# Substitutions in a nanobody designed against a HigA antidote protein

The target was a HigA family addiction module antidote protein from Alphaproteobacteria, possibly a single domain of it.

Target sequence: MARIVSRCPTHPGALLREDVIPATERSKAEIARLLGISRQHLYDILAERKPVSPEVGVRLGKLFGNGPGLWIRMQAAYDEW

Starting nanobody (VHH) sequence: QVQLQESGGGLVQAGGSLRLTCALSERISNPLRMGWFRQPPGKEREFVASLLEGIGGTHYTDSVKGRFTISRDNAENTLYLQMNSLKTEDTAVYYCAALVILEDPYYSVVYYWGQGTQVTVSS

Backbone model:
Amino acid sequence: MARIVSRCPTHPGALLREDVIPATERSKAEIARLLGISRQHLYDILAERKPVSPEVGVRLGKLFGNGPGLWIRMQAAYDEW
Amino acid sequence: QVQLQESGGGLVQAGGSLRLTCALSERISNPLRMGWFRQPPGKEREFVASLLEGIGGTHYTDSVKGRFTISRDNAENTLYLQMNSLKTEDTAVYYCAALVILEDPYYSVVYYWGQGTQVTVSS
């Protein structure tokens, strides 16, 4: 069990990069298209350079079936840090 | 204390079937990803199957495709692995796993694991 030693909340891009998108076995190009954003925009989110906006959070929630709240709250917590 | 508990393992002859069950603690209400792994005797734990909601769908390691089916019953908070056409090389301890995002201030990413259930396939 890994100990979480962090003052910085998880960026939703990290979750997408490490755990969600790889599990789909779909290309990042396809994921970007389904989210309605450019591939570069997606890459920026995955690199934690750009935030998940509320609009993208809603689309993520629909796409992955977990609702918009998690994505939006994760980004808000990260931004507040 | 127990977050995930596997059951349904046992001894079965080659060609037979088993259905593994993984009961999730009521405290794990919305796992993002769930899956099954196995550890054959003397080998490292290896991926078997996973389930991600929405467009993620189900994914299987090649050696079990067409024989195993992962599914979930949200009402019972239960994950299943239906194993058909079993082979001796499927002998292993089978573990279920769940990825959870905690609603703590850091939104920690946590993987929970069960204790495992033994599946033995004899020829």
């Amino acid at each position: 069990m890994a100990r979480i030693v962090s003052r910085c909340p998880t960026h939703p891009g990290a979750l997408l990069r490490e755990d969600v998108i790889p599990a789909t076995e779909r290309s990042k190009a396809e994921i970007a298209r389904l989210l309605g954003i450019s591939r570069q925009h997606l890459y920026d989110i995955l690199a934690e350079r750009k935030p998940v906006s509320p609009e993208v959070g809603v689309r993520l929630g629909k796409l992955f079936g977990n609702g918009p709240g998690l994505w939006i709250r994760m980004q808000a917590a990260y931004d507040e840090w | 204390q127990v977050q995930l508990q596997e059951s349904g393992g046992g001894l079965v002859q080659a060609g037979g079937s088993l259905r593994l069950t993984c009961a999730l603690s009521e405290r794990i209400s919305n796992p993002l990803r769930m899956g099954w792994f196995r550890q054959p005797p003397g080998k490292e734990r290896e991926f078997v199957a996973s389930l991600l909601e929405g467009i993620g769908g189900t994914h299987y390691t090649d050696s079990v495709k067409g024989r195993f089916t992962i599914s979930r019953d949200n009402a019972e908070n239960t994950l299943y692995l239906q194993m058909n056409s079993l082979k001796t090389e499927d002998t292993a301890v089978y573990y279920c796993a769940a990825l959870v995002i905690l609603e703590d201030p850091y939104y920690s990413v946590v993987y929970y694991w069960g204790q495992g259930t033994q599946v033995t396939v004899s020829s």

All structures and binding outcomes here were computed, not measured. Residues are numbered sequentially along each chain, without an antibody scheme.

## The site

The target's helices presented nonpolar side chains, including Leu15, Val20, Ala23, Leu63, Phe64, Leu70 and Met74, alongside charged Asp19 and Arg73. Its loops added Arg7, Thr10, Glu25 and Arg26. The nanobody met this surface with its binding loops, CDR1, CDR2 and CDR3.

Each mutant was made from the best design so far. Below, residues belong to the binder unless identified as the target's.

## Ile101Gln and Ser108Gly

In CDR3, Ile101 lay against target Leu15 and Leu70, while Ser108 grazed target Thr10. Predicted binding was greatly diminished by Ile101Gln with Ser108Gly. No reliable complex emerged, perhaps because glutamine's polar amide was ill suited to a hydrophobic patch.

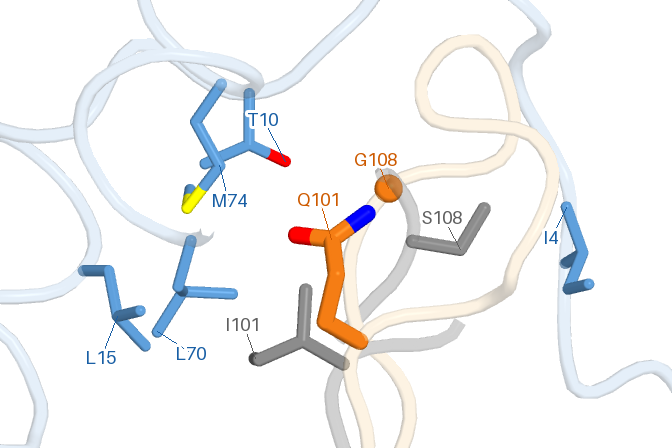
Ile101Gln and Ser108Gly near target Thr10, Leu15 and Leu70, with old side chains gray, new ones orange and target residues blue. In every panel, a dashed line is a polar contact in that particular model; the text follows the consensus of the predictions, so the two can differ.

## Glu53Lys, Gly54Val and Tyr106Leu

Glu53 and Gly54 in CDR2 skimmed target Leu63 and Phe64. Tyr106 in CDR3 contacted target Ser6, Arg7 and Pro9 and hydrogen-bonded to target Thr10. If these substitutions were made, binding would probably be compromised. Val54 made closer contact, but Leu106 lost target Ser6 and some hydrogen bonding, which may have outweighed that gain.

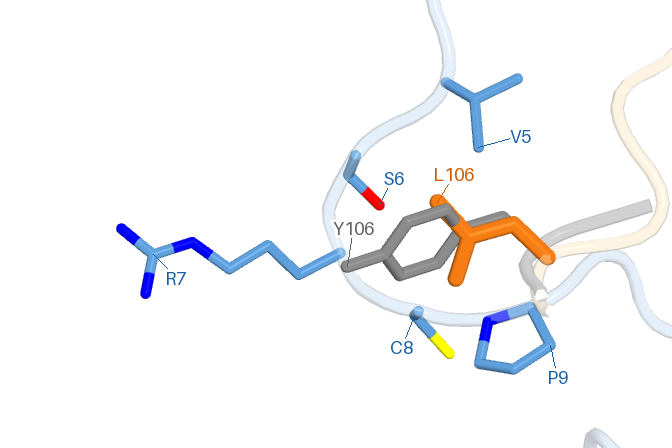
Tyr106Leu beside target Ser6, Arg7 and Pro9.

## Tyr106Lys, Tyr107His and Tyr111Glu

Among these CDR3 tyrosines, Tyr106 and Tyr107 hydrogen-bonded to target Thr10, and Tyr111 to target Asp19. Tyr107 also covered target Leu70, Arg73, Met74 and Ala77. As a result of replacing them, predicted affinity was lost. Glu111 formed a salt bridge with target Arg3, but the bonds to target Thr10 vanished and His107 missed target Leu70 and Met74. New charge pairing apparently could not compensate.

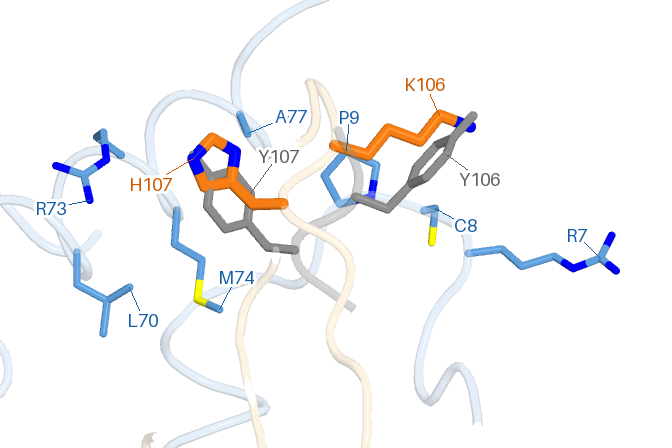
Tyr106Lys and Tyr107His with target Pro9, Leu70, Arg73 and Met74.

## Ile55Arg and Tyr111Asp

Ile55 in CDR2 rested against target Arg26, Leu63 and Phe64, while Tyr111 bonded to target Asp19. The Ile55Arg, Tyr111Asp mutant was expected to bind more weakly than the best design so far. Arg55 scarcely reached the surface and lost a backbone bond to target Leu63, and Asp111 placed negative charge beside target Asp19. Either could have been costly.

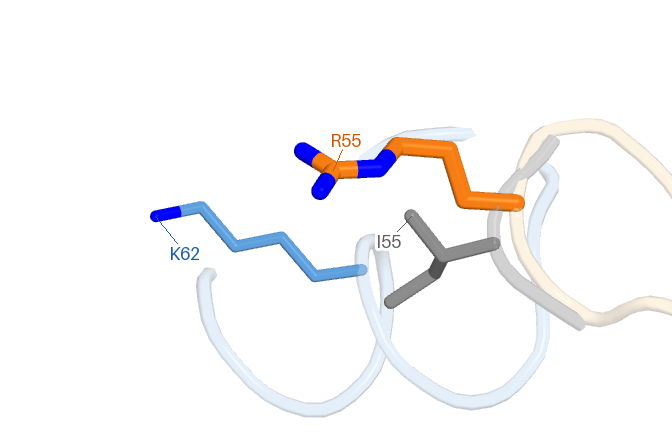
Ile55Arg near target Lys62, with the old binder overlaid on the new pose.

## Gly57Asp and Pro105Glu

Gly57 in CDR2 had no lasting contact, and Pro105 in CDR3 only brushed target Pro9 and Ala77. Modelled binding was enhanced by Gly57Asp with Pro105Glu, and both were carried forward.

Asp57 hydrogen-bonded to target Thr24 and formed a salt bridge with target Arg26, although nearby His59 lost its hydrogen bonds. Glu105 stayed peripheral, so the new charge pair was the likelier cause, though it was not tested alone.

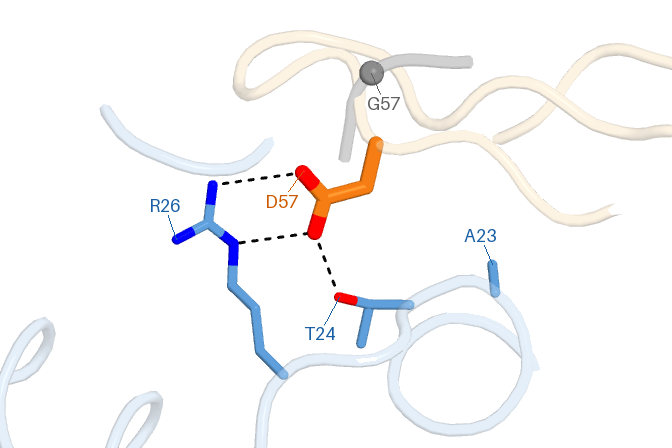
Gly57Asp with target Ala23, Thr24 and Arg26.

## Leu32Phe and Leu99Met

Leu32 in CDR1 touched target Leu15 and Val20, and Leu99 in CDR3 touched target Asp19. Were Leu32Phe and Leu99Met introduced, binding would probably be severely compromised. Met99 kept its partner, while Phe32 lost target Leu15. The rigid ring may have fitted poorly, but the contacts did not explain so large a drop.

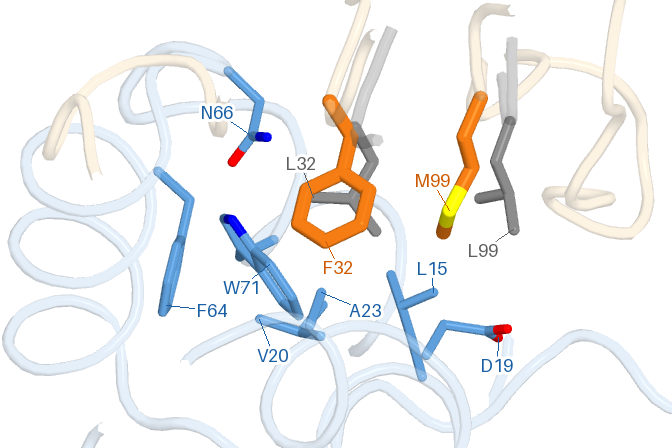
Leu32Phe and Leu99Met among target Leu15, Asp19 and Val20.

## Ile101Pro and Glu105Arg

Ile101 now nestled among target Leu15, Leu70 and Met74, while Glu105 skirted target Pro9 and Ala77. With Ile101Pro and Glu105Arg, computed affinity fell. Arg105 remained marginal, and Pro101 no longer reached target Met74. Proline's short reach and constrained backbone plausibly filled this patch less well.

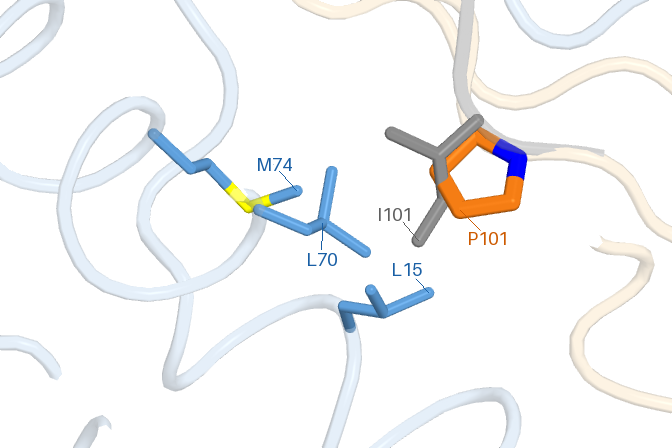
Ile101Pro against target Leu15, Leu70 and Met74.

## Arg33Phe, Ile101Pro and Ser108Thr

Arg33 in CDR1 contacted target Ala23, Ile101 occupied its hydrophobic patch, and Ser108 hydrogen-bonded to target Arg7. This mutant was predicted to bind far more weakly than the best design so far.

The binder shifted, and Phe33 added target Thr24. However, Pro101 retained only target Leu70, Thr108 disengaged, and Ile55 lost its backbone bond. The recurrence of Pro101 made it a suspect, without proving its role.

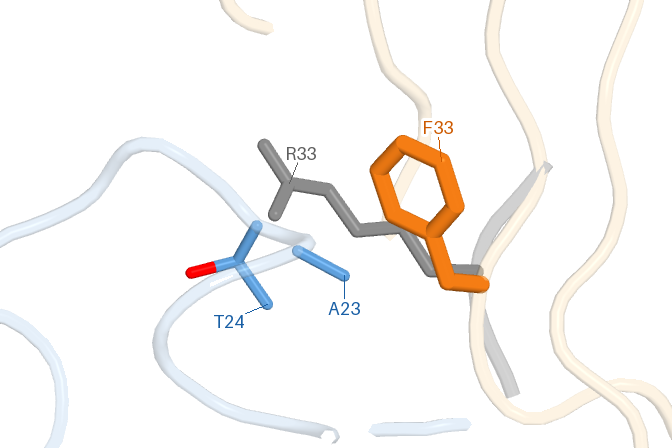
Arg33Phe by target Ala23 and Thr24, with the old binder overlaid on the new pose.

## Thr58Lys and Ile101Lys

Thr58 in CDR2 had no consistent partner, whereas Ile101 met target Leu15, Leu70 and Met74. Predicted binding was sharply diminished by changing both to lysine. The binder could not be placed with confidence. Burying a charge among nonpolar side chains is costly, which pointed to Lys101.

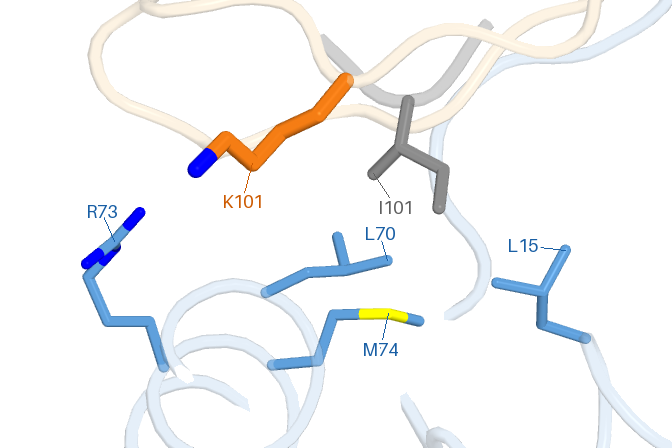
Ile101Lys with target Leu15, Leu70, Arg73 and Met74.

## Asp57Gly and Tyr107Asn

Asp57 paired with target Arg26, and Tyr107 spanned target Leu70, Arg73, Met74 and Ala77. If Asp57Gly and Tyr107Asn were made, binding would probably suffer greatly. Gly57 made no stable contact. Asn107 hydrogen-bonded to the target backbone at Thr10 and Met74, but this seemingly could not replace the salt bridge and the broad aromatic surface.

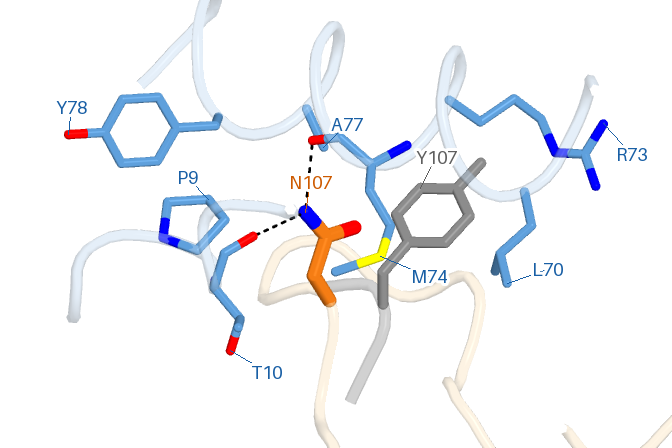
Tyr107Asn with target Thr10, Leu70, Arg73 and Met74.

## Leu52Phe and Tyr106His

Leu52 in CDR2 touched target Val20 and Ala23, while Tyr106 lay along target Arg7 and Pro9. As a result of Leu52Phe and Tyr106His, much predicted affinity was lost. Crowding by phenylalanine or poorer coverage by histidine was possible, but there was no dependable structure to distinguish them.

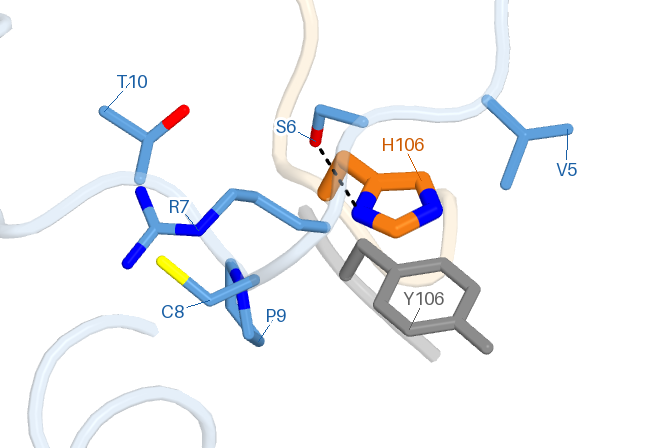
Tyr106His beside target Arg7, Pro9 and Thr10.

## Arg33Leu, Glu53Ser and Leu99Phe

Arg33 contacted target Ala23, Leu99 contacted target Asp19, and Glu53 sat at the fringe near target Phe64. This mutant was expected to bind more strongly than the best design so far, and all three substitutions were kept.

In a shifted pose, Leu33 met target Ala23 and Thr24, and Phe99 spread across target Asp19, Val20 and Ala23. Ser53 stayed marginal, while Leu32 gained target Phe64 and Asn66, and framework Phe47 reached target Glu25. Broader nonpolar coverage of the helix probably helped, although no substitution was isolated.

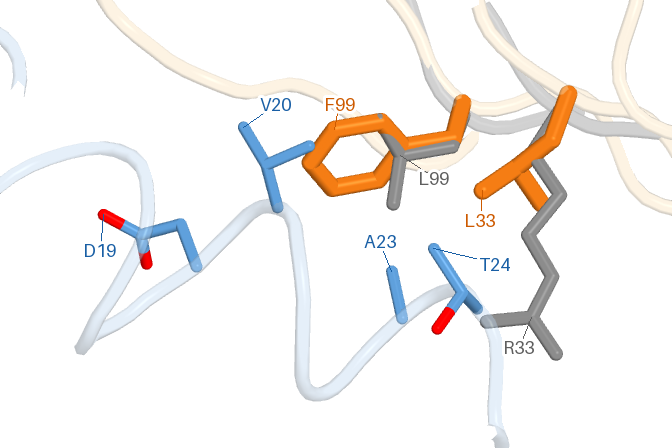
Arg33Leu and Leu99Phe along target Asp19, Val20, Ala23 and Thr24, with the old binder overlaid on the new pose.

## Ser53Tyr, Asp57Thr and Tyr107Arg

Ser53 grazed target Phe64, Asp57 paired with target Arg26, and Tyr107 covered target Leu70 and Met74. Modelled binding was greatly diminished by their replacement. Tyr53 added little, Thr57 hydrogen-bonded to target Arg26 without a salt bridge, and Arg107 brought positive charge near target Arg73. Lost attraction and new repulsion likely combined.

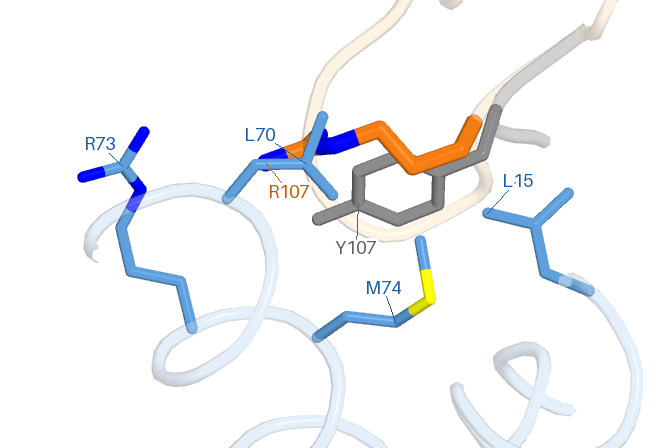
Tyr107Arg near target Leu70, Arg73 and Met74.

## Ser50Trp and Val109Thr

Ser50 in CDR2 hydrogen-bonded to target Arg26, and Val109 in CDR3 touched target Asp19. If Ser50Trp and Val109Thr were made, binding would probably be improved, so both were carried forward.

Trp50 lay against target Thr24 and Glu25 and hydrogen-bonded to the backbone of target Ala23. Thr109 kept valine's contact. Tryptophan's combination of a broad ring and a hydrogen-bond donor may have outweighed some packing lost elsewhere, though the pair was only tested together.

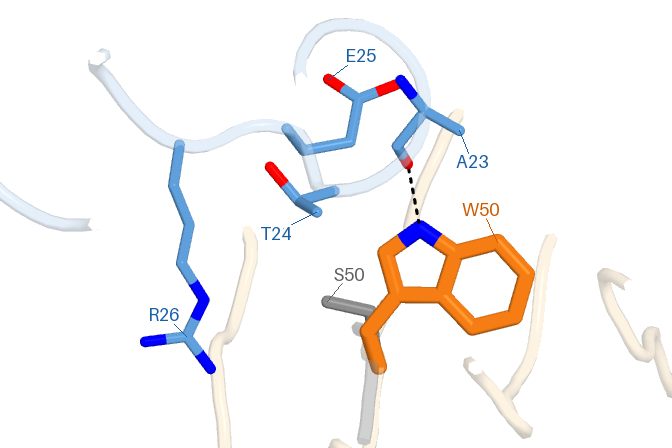
Ser50Trp with target Ala23, Thr24, Glu25 and Arg26.

## Leu32Val, Leu52Glu and Gly54Thr

Leu32 contacted target Val20, Phe64 and Asn66, Leu52 met target Arg26 and Phe64, and Gly54 shared a backbone hydrogen bond with target Leu63. With these substitutions, computed affinity fell steeply. The binder moved: Val32 retained only target Phe64, Glu52 hardly engaged, and Thr54 bonded to target Gly65 instead. Shortening one leucine and replacing the other with a charge probably undermined hydrophobic packing.

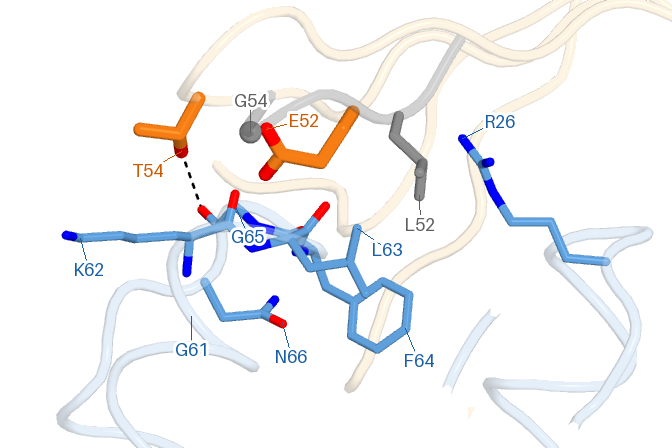
Leu52Glu and Gly54Thr near target Arg26, Leu63, Phe64 and Gly65.

## Leu52Lys and Phe99Leu

Leu52 rested against target Arg26 and Phe64, and Phe99 against target Val20 and Ala23. The Leu52Lys, Phe99Leu mutant was predicted to bind far more weakly than the best design so far. In an altered pose, Lys52 met target Thr24, Leu99 met target Asp19, and Trp50 lost its hydrogen bond. The original hydrophobic pair may have held its neighbours in place.

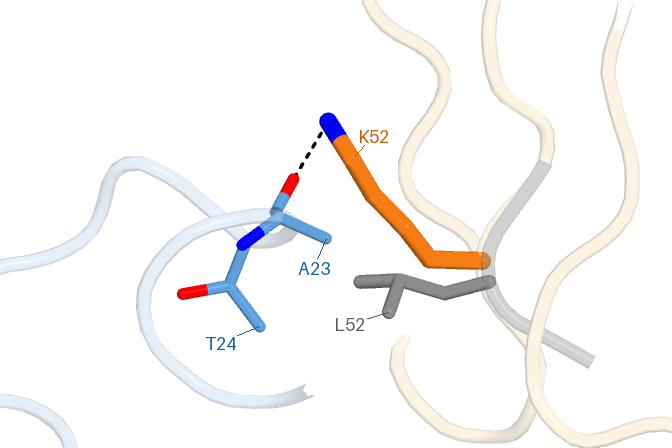
Leu52Lys near target Ala23 and Thr24, with the old binder overlaid on the new pose.

## Ser53Tyr and Gly54Ser

Ser53 brushed target Phe64 and Gly65, while Gly54 bonded through its backbone to target Leu63. Predicted binding was much diminished by Ser53Tyr with Gly54Ser.

Tyr53 found no steady partner, and Ser54 bonded to the target backbone at Lys62 and Leu63. Elsewhere, Leu32 lost target Asn66 and Ile101 lost target Leu70. Glycine may have allowed a close backbone fit, since every mutant replacing Gly54 fared worse, though always with other changes.

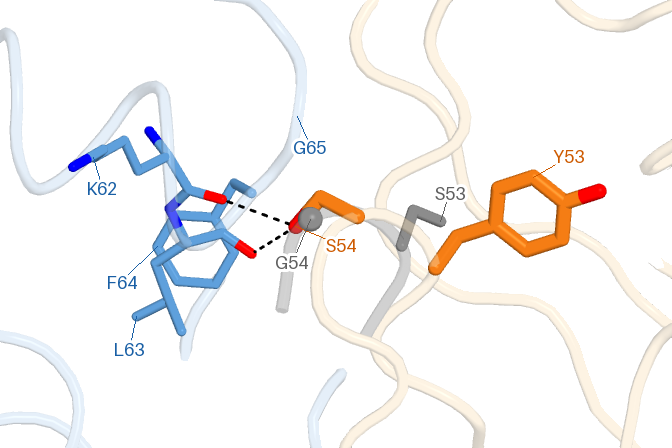
Gly54Ser and Ser53Tyr beside target Lys62, Leu63, Phe64 and Gly65.

## Asp57Gln, His59Tyr and Tyr111Ile

Asp57 paired with target Arg26 but lay near the like charge of target Glu30. His59 hydrogen-bonded to the backbone of target Glu25, and Tyr111 grazed target Ala23. As a result of these substitutions, predicted affinity was lost. Gln57 touched target Leu34, Tyr59 kept only target Arg26, and Ile111 disengaged. Relieving the repulsion apparently did not repay the lost salt bridge and hydrogen bond.

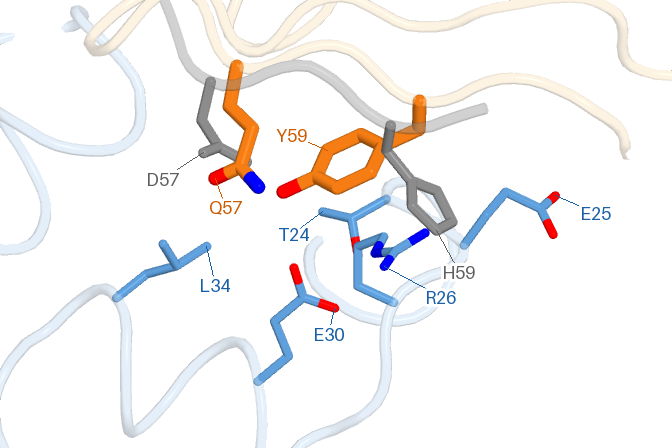
His59Tyr and Asp57Gln with target Glu25, Arg26, Glu30 and Leu34.

## The final design

The overall best carried Arg33Leu, Ser50Trp, Glu53Ser, Gly57Asp, Leu99Phe, Pro105Glu and Val109Thr. It was predicted to bind far better than the starting nanobody, with a confidently modelled interface.

Final sequence: QVQLQESGGGLVQAGGSLRLTCALSERISNPLLMGWFRQPPGKEREFVAWLLSGIGDTHYTDSVKGRFTISRDNAENTLYLQMNSLKTEDTAVYYCAAFVILEDEYYSTVYYWGQGTQVTVSS

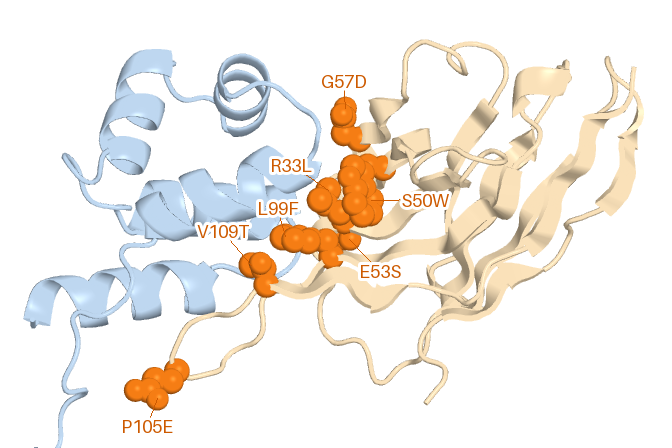
The final complex, with the target pale blue, the binder pale orange and side chains differing from the start as orange spheres.

## What this target wanted from a binder

Because substitutions came in groups, these preferences were inferred. The predictions favored a hydrophobic core, with Ile101 against target Leu15, Val20, Leu70 and Trp71, Leu32 and Leu52 around target Phe64, and Leu33 by target Ala23. Aromatic side chains suited the adjoining surfaces: Phe99 over target Val20 and Ala23, Trp50 along target Thr24 and Glu25, Tyr107 on target Leu70 and Met74, and Tyr106 by target Arg7.

Among polar contacts, the predictions favored Asp57 opposite target Arg26, His59 by the backbone of target Glu25, and a glycine at position 54 bonded to the backbone of target Leu63. They disfavored polar residues or proline at binder position 101, charge at position 52, and like charges facing target Asp19 or Arg73. New hydrogen bonds generally failed to make up for lost hydrophobic contact.